Substitutions in a minibinder against the acyl-CoA thioesterase FadM

The binder covers a tryptophan-rich surface of FadM from Hyphomicrobiales, formed by the N-terminal helix, short helical and loop segments, and neighbouring strands. All structures and binding outcomes here are computed predictions, and none comes from an assay.

Target sequence: MYVWGRLLKLGLSGSKAPLPVPFGQSELSFLTWPWDCDTNLHITNGRYLMLADIGRFDLFRRFGLWDEAMKRGWAPMLGGVNIVFRREIRMWQRFQLTSRIVTWEGTSVIGEHRFVLGETGEGQVAAQALTWGGVYDRKGKRFVPPEEMFQILGVTAEPPEPDENVAAFLAAQRTLRERVKAG

Starting binder sequence: DRAERMVSIVRNDPKGAEKVFERLIKLAETSDLKEVKEFKSDLLKVRKNYRKNGLKAASGFELAVLKFQ

In silico complex, binder last:
């Protein structure tokens, strides 16, 4: 219910202004409602991942990839997350979710999500995440390289060099993925 | 999901629905935000219609939840 309701609202009422591909930033404003909260009246940890999904869909949509994805049977997928919770977001607080592509490698897209208290993105950071994901082509049974997606939009870009934080995230994800494969 | 649970109560349990409305109205009273006041106003109308029409009016609550998320 939550994710589908948010996606419907975003499609009907959200900004349709294009974002620059591939480094444009999605900025979505939210109010924290009672159903977002646990019994301590602050947002539940799992809700952050659902909100991050909404931010990635806003990026994807406003990059102009939505119609191509529907036509081609593309499905965005999340493979890993590193998130830090620094401050609570309480019931009735406003916050802004920012979402952007940081870099990519192979068929993987590395995203960043920031949850910032207040309406303008200038407040205190409540949480920040890196995500490891991609786009799966259900018809071709393969993950789509980001360069291929950008080429459809007439864009060529080089992946930025990972900073220390991103490099550490990628290393930790590779190690864990190898453990999962071995099981 | 808490929203789904509240919607289910309103659809199926008139006594439980009254408790859901009462709790949400009380929570909304803890904020001066314009959007929360609008939610409270809409919720009061939903409750009034629900008291008149019973389970037939349950969709009003679901629409309010979708509007205010």
């Amino acid at each position: 219910m939550y994710v589908w309701g948010r996606l419907l609202k975003l499609g009907l009422s959200g900004s349709k202004a294009p974002l620059p591909v591939p480094f444009g930033q999605s900025e979505l404003s939210f109010l924290t409602w009672p159903w977002d909260c646990d019994t301590n009246l602050h947002i539940t940890n799992g809700r952050y991942l659902m909100l991050a999904d909404i931010g990635r869909f806003d990026l994807f949509r406003r990059f102009g990839l939505w119609d191509e994805a529907m036509k081609r049977g593309w499905a965005p997928m999340l493979g890993g997350v590193n998130i830090v919770f620094r401050r609570e977001i309480r019931m009735w607080q406003r916050f802004q979710l920012t979402s952007r592509i940081v870099t990519w490698e192979g068929t993987s897209v590395i995203g960043e999500h920031r949850f910032v208290l207040g309406e303008t993105g200038e407040g205190q950071v409540a949480a920040q995440a890196l995500t490891w994901g991609g786009v799966y082509d259900r018809k071709g049974k393969r993950f789509v390289p980001p360069e291929e997606m950008f080429q459809i939009l007439g864009v060529t870009a080089e992946p930025p060099e990972p900073d220390e934080n991103v490099a550490a995230f990628l290393a930790a994800q590779r190690t864990l993925r190898e453990r999962v494969k071995a099981g | 999901d808490r929203a789904e649970r509240m919607v289910s109560i309103v659809r199926n349990d008139p006594k439980g629905a009254e408790k859901v409305f009462e709790r949400l109205i009380k929570l909304a009273e803890t904020s001066d935000l314009k959007e929360v006041k609008e939610f409270k106003s809409d919720l009061l109308k939903v409750r009034k219609n629900y008291r008149k029409n019973g389970l037939k009016a349950a969709s009003g609550f679901e629409l309010a939840v979708l509007k205010f998320q």

The binder has 69 residues and four helices. Each candidate is compared with the template, the best design up to that point. Substitutions are always in the binder, and residues of FadM are marked as the target's.

1. The predicted effect of E4D/F39Y on binding is a reduction. In helix 1, the shorter D4 still touches target M1 but loses the hydrogen bond to its backbone. In helix 3, Y39 keeps target W33 and W35 and adds W92. The lost bond or a hydroxyl poorly accommodated among the tryptophans could be responsible.

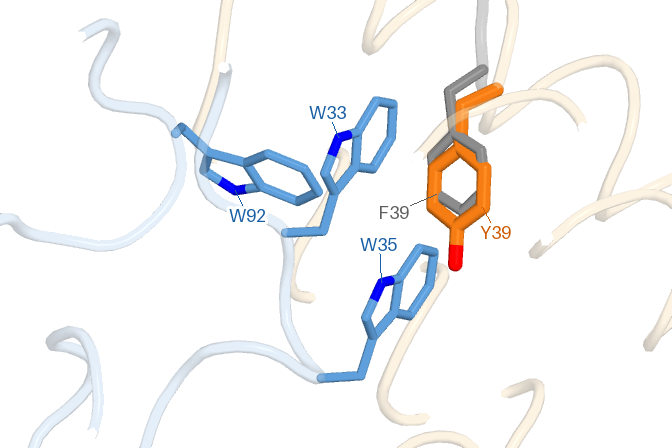
F39Y with target W33, W35 and W92, showing the old side chain in gray, the new one in orange and target residues in blue. In every panel, a dashed line is a polar contact in that particular model; only those that persist from model to model count as bonds in the text.

2. In the R2P/F68Y/Q69N variant, the modelled interaction is strengthened. P2 stays against target W35 but gives up arginine's hydrogen bond to the target C37 backbone. Y68, in helix 4, adds packing with target W35, and terminal N69 gains hydrogen bonds to target R6, W35 and the Y2 backbone. The shorter amide may fit better here, though no substitution is isolated. This candidate becomes the template.

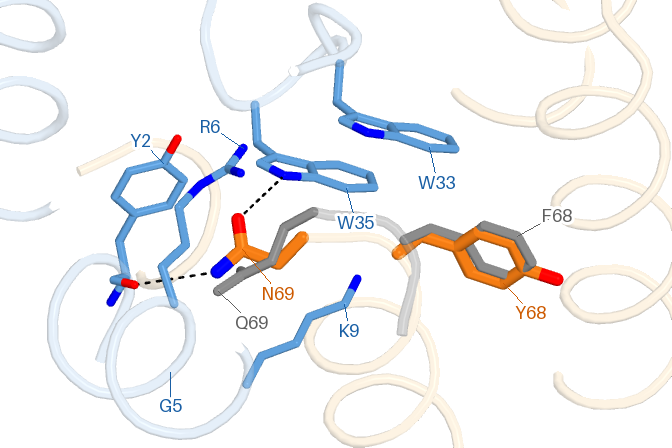
Q69N and F68Y with target Y2, G5, R6, K9, W33 and W35.

3. E4I/T30M/L33F is predicted to yield a much looser binder. I4 loses the hydrogen bond to target M1, and M30, in helix 2, loses the one to target W92. Loop residue F33 retains target L31 and reaches R94, but this packing apparently cannot offset two polar anchors replaced by nonpolar groups.

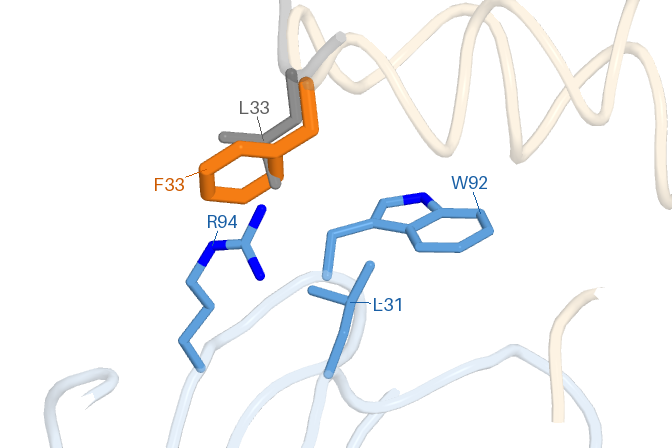
L33F with target L31, W92 and R94.

4. For A28M/L33V/K67R, the computed strength of binding shrinks sharply. M28 meets target W92 more fully than alanine does, V33 still contacts target L31, and R67 keeps the backbone hydrogen bond to target K9. Binder E35 loses its packing with target L31, but the contacts do not explain so large a drop.

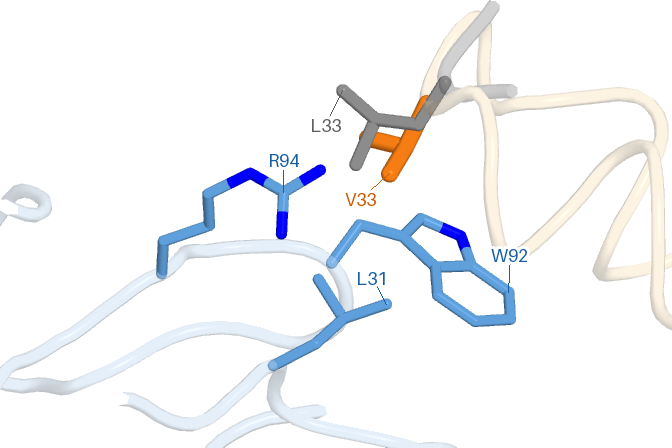
L33V with target L31, W92 and R94.

5. The expected effect of E4R/L33I is weaker binding. R4 reverses the charge, loses the hydrogen bond to target M1 and only grazes that residue. I33 adds target W92 to L31, while binder N69 loses its side-chain contacts with target R6. The polar losses may outweigh the added packing.

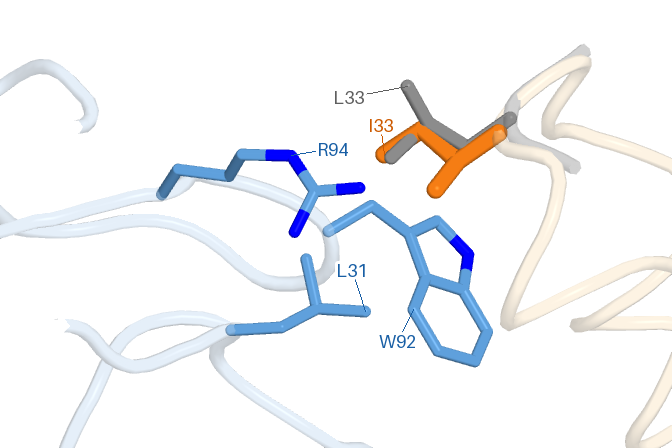
L33I with target L31, W92 and R94.

6. With M6L/T30M/Y68E, the predicted interaction is greatly weakened. No reliable bound arrangement emerges, so the new contacts are unknown. In the template, M6 and Y68 lie against target W35, Y68 also meets target W33, and T30 hydrogen-bonds to target W92. Disturbing all three tryptophans' partners at once is a plausible cause.

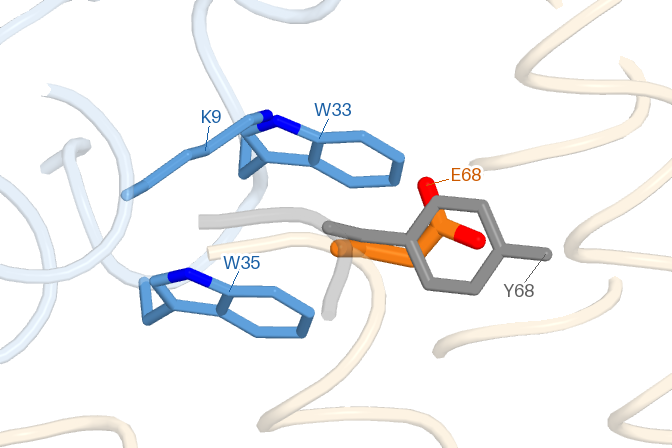
Y68E with target K9, W33 and W35.

7. E4F/V36M yields a far looser binder in the model, again without a dependable placement. Phenylalanine cannot make the hydrogen bond of E4 to target M1, and methionine may be too long for the spot where V36, in helix 3, meets target W92.

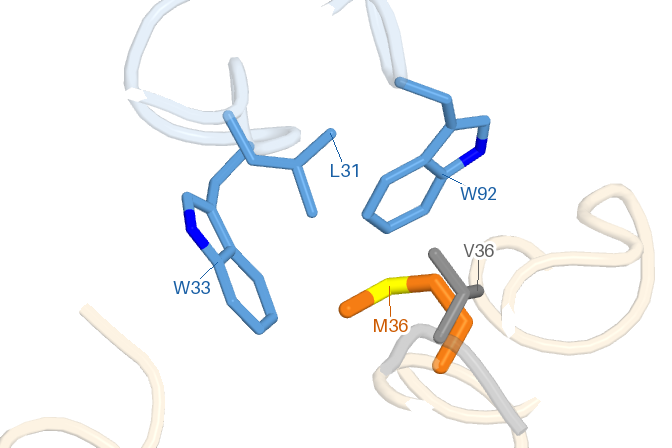
V36M with target L31, W33 and W92.

8. For M6L/L27I/L66F, predicted binding falls steeply. L6 scarcely reaches target W35. In helix 2, I27 loses target P34 and the backbone hydrogen bond to target W92, while F66 moves from target M1 to G5 and L8. Binder N69 also loses hydrogen bonds to target Y2 and R6. Shape appears to matter even when hydrophobicity is conserved.

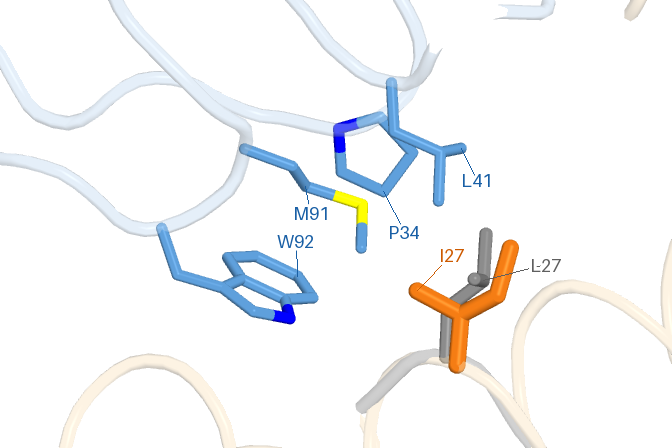
L27I with target P34, L41, M91 and W92.

9. The computed effect of E4D/F39L is an improvement. D4 makes only marginal contact with target M1, while L39 lies against target W33, W35 and W92. Nearby contacts rearrange: binder L24 gains target W35, for example, and binder L27 loses target P34. Candidate 1 shares E4D, suggesting that leucine suits this cluster better than tyrosine, although the templates differ. Both substitutions are carried forward.

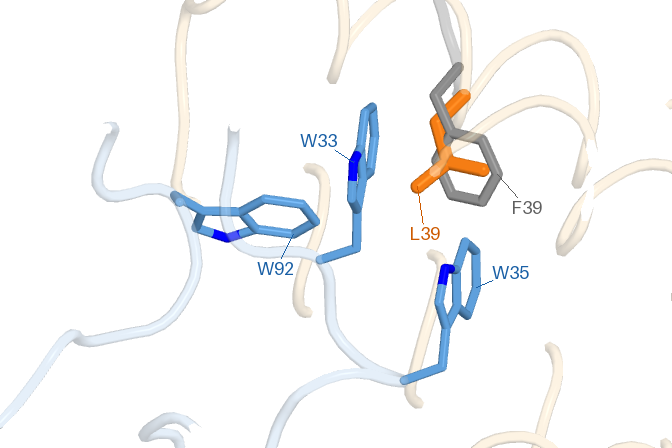
F39L with target W33, W35 and W92.

10. In the M6G/L66E variant, the modelled interaction is much weaker. G6 loses methionine's light contact with target P34 and W35, and glycine may destabilize helix 1. E66 still touches target M1 but places a charge beside a nonpolar side chain, and binder V65 loses its contact there.

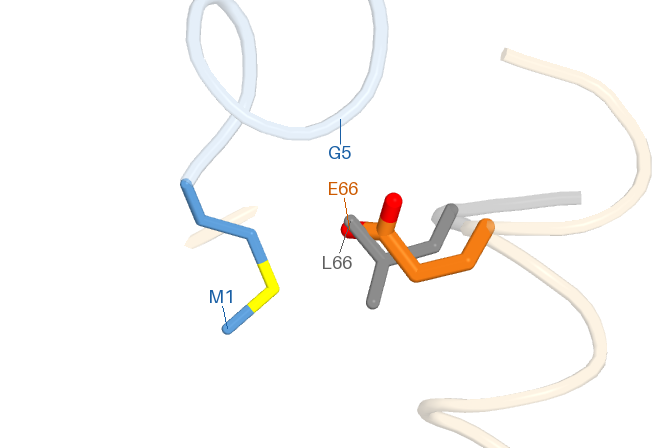
L66E with target M1 and G5.

11. D1M/V65I/N69S is expected to yield a looser binder. Methionine at the binder's N-terminus forfeits the salt bridge to target R47 and merely brushes target P34, W35 and C37. I65 keeps target W35 but loses target M1, while S69 preserves the contacts with target R6 and K9. The missing charge pair is a likely contributor.

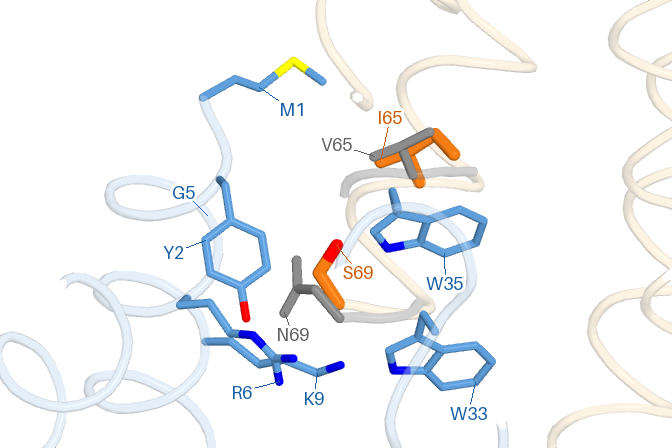
N69S and V65I with target M1, Y2, G5, R6, K9, W33 and W35.

12. For A3Y/E22S, the predicted strength of binding grows. Where alanine touches only target W35, Y3 also packs with target M1 and Y2 and forms a backbone-to-backbone hydrogen bond with W35. Position 22 has no persistent target contact before or after, so the ring is the likelier source of the gain, though untested alone. This candidate becomes the template.

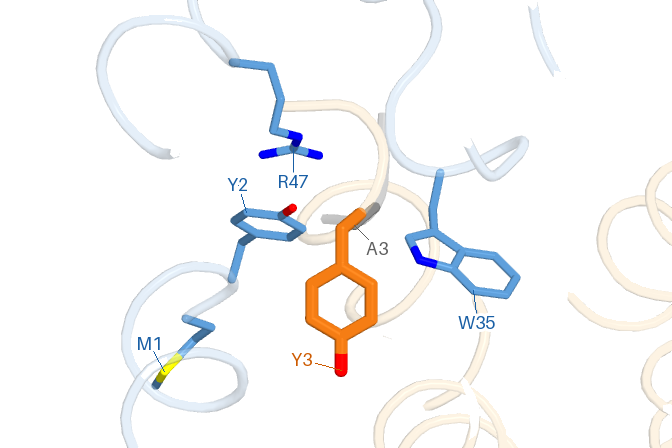
A3Y with target M1, Y2, W35 and R47.

13. The predicted effect of S31W/E35D is a large reduction, and the binder cannot be placed with confidence. In the template, loop residue S31 sits against target W92 and E35 forms a salt bridge with target R94. Tryptophan may crowd the first site, and aspartate may be too short for the second.

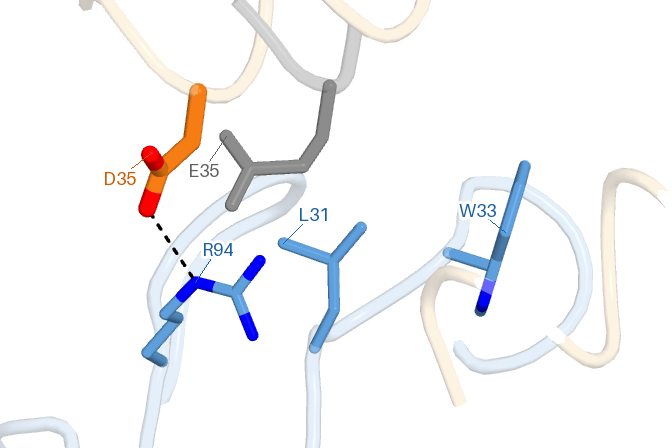
E35D with target L31, W33 and R94.

14. With V65I/Y68S, the computed interaction is weakened. I65 retains target W35, and S68 keeps the backbone hydrogen bond to target W33 while touching both tryptophans. Binder L66 loses its backbone hydrogen bond to target K9. The contacts otherwise change little, though serine presumably buries less surface than an aromatic ring.

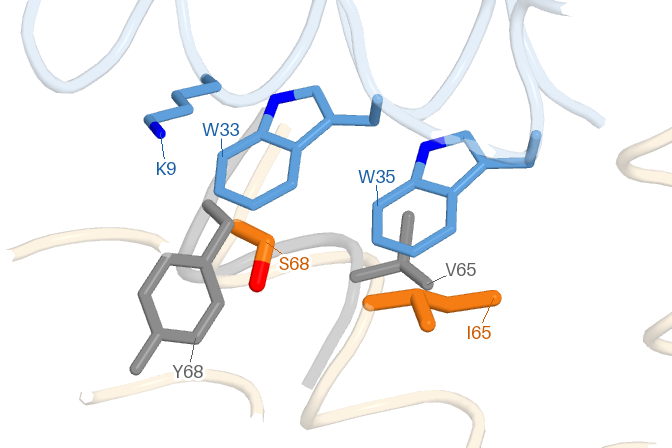
Y68S and V65I with target K9, W33 and W35.

15. L33V/N69Y yields a much looser binder in the prediction. V33 has only glancing contact with target L31 and R94. Y69 spreads across target Y2, G5, R6, K9 and W35 but loses asparagine's hydrogen bond to W35. Candidate 4 also carries L33V and falls sharply, so the valine may contribute to both results.

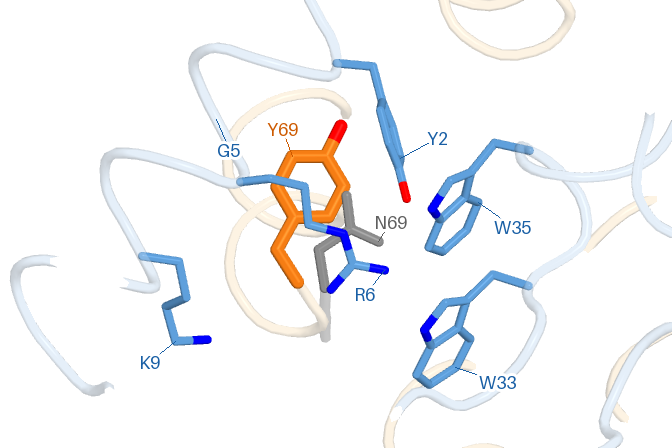
N69Y with target Y2, G5, R6, K9, W33 and W35.

16. For Y3A/Y68F, modelled binding declines. A3 loses target M1, Y2 and the backbone hydrogen bond to W35, and neighbouring binder P2 loses target C37 and T44. F68 packs with target W33 and W35, its backbone hydrogen bond shifting to the latter. The result supports a role for Y3, although two residues revert together.

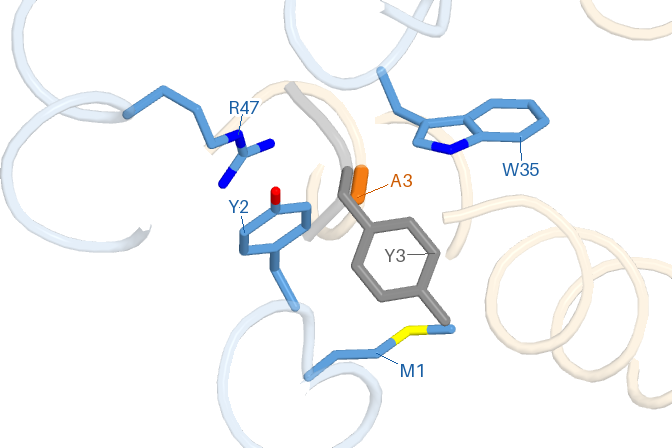
Y3A with target M1, Y2, W35 and R47.

The best design is candidate 12, which carries R2P/A3Y/E4D/E22S/F39L/F68Y/Q69N. It is predicted to bind far better than the starting design, with a confidently modelled interface.

Final binder sequence: DPYDRMVSIVRNDPKGAEKVFSRLIKLAETSDLKEVKELKSDLLKVRKNYRKNGLKAASGFELAVLKYN

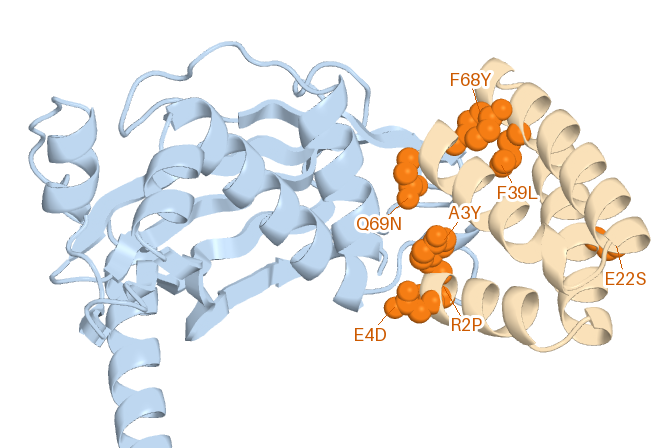
The final complex, with the target in pale blue, the binder in pale orange and side chains that differ from the start as orange spheres.

The predictions favor a binder that closely surrounds target W33, W35 and W92. Binder P2, Y3, M6 and V65 gather at target W35, with the Y3 ring extending to the target's N-terminus. L39 spans target W33 and W35, and Y68 lies against W33. At target W92, the favored binder residues are small: T30 for a hydrogen bond, and S31 and V36 for packing. Binder leucines 24, 27, 33 and 66 cover the surrounding nonpolar patches.

Among polar contacts, the predictions favor binder D1 opposite target R47, binder E35 opposite target R94, and a small amide at position 69 that can hydrogen-bond to target W35. They disfavor candidates that remove these groups, replace binder M6 or L33, enlarge binder positions 30, 31 or 36, or put a nonaromatic residue at 68. Because every candidate combines substitutions, these preferences for individual positions remain inferences.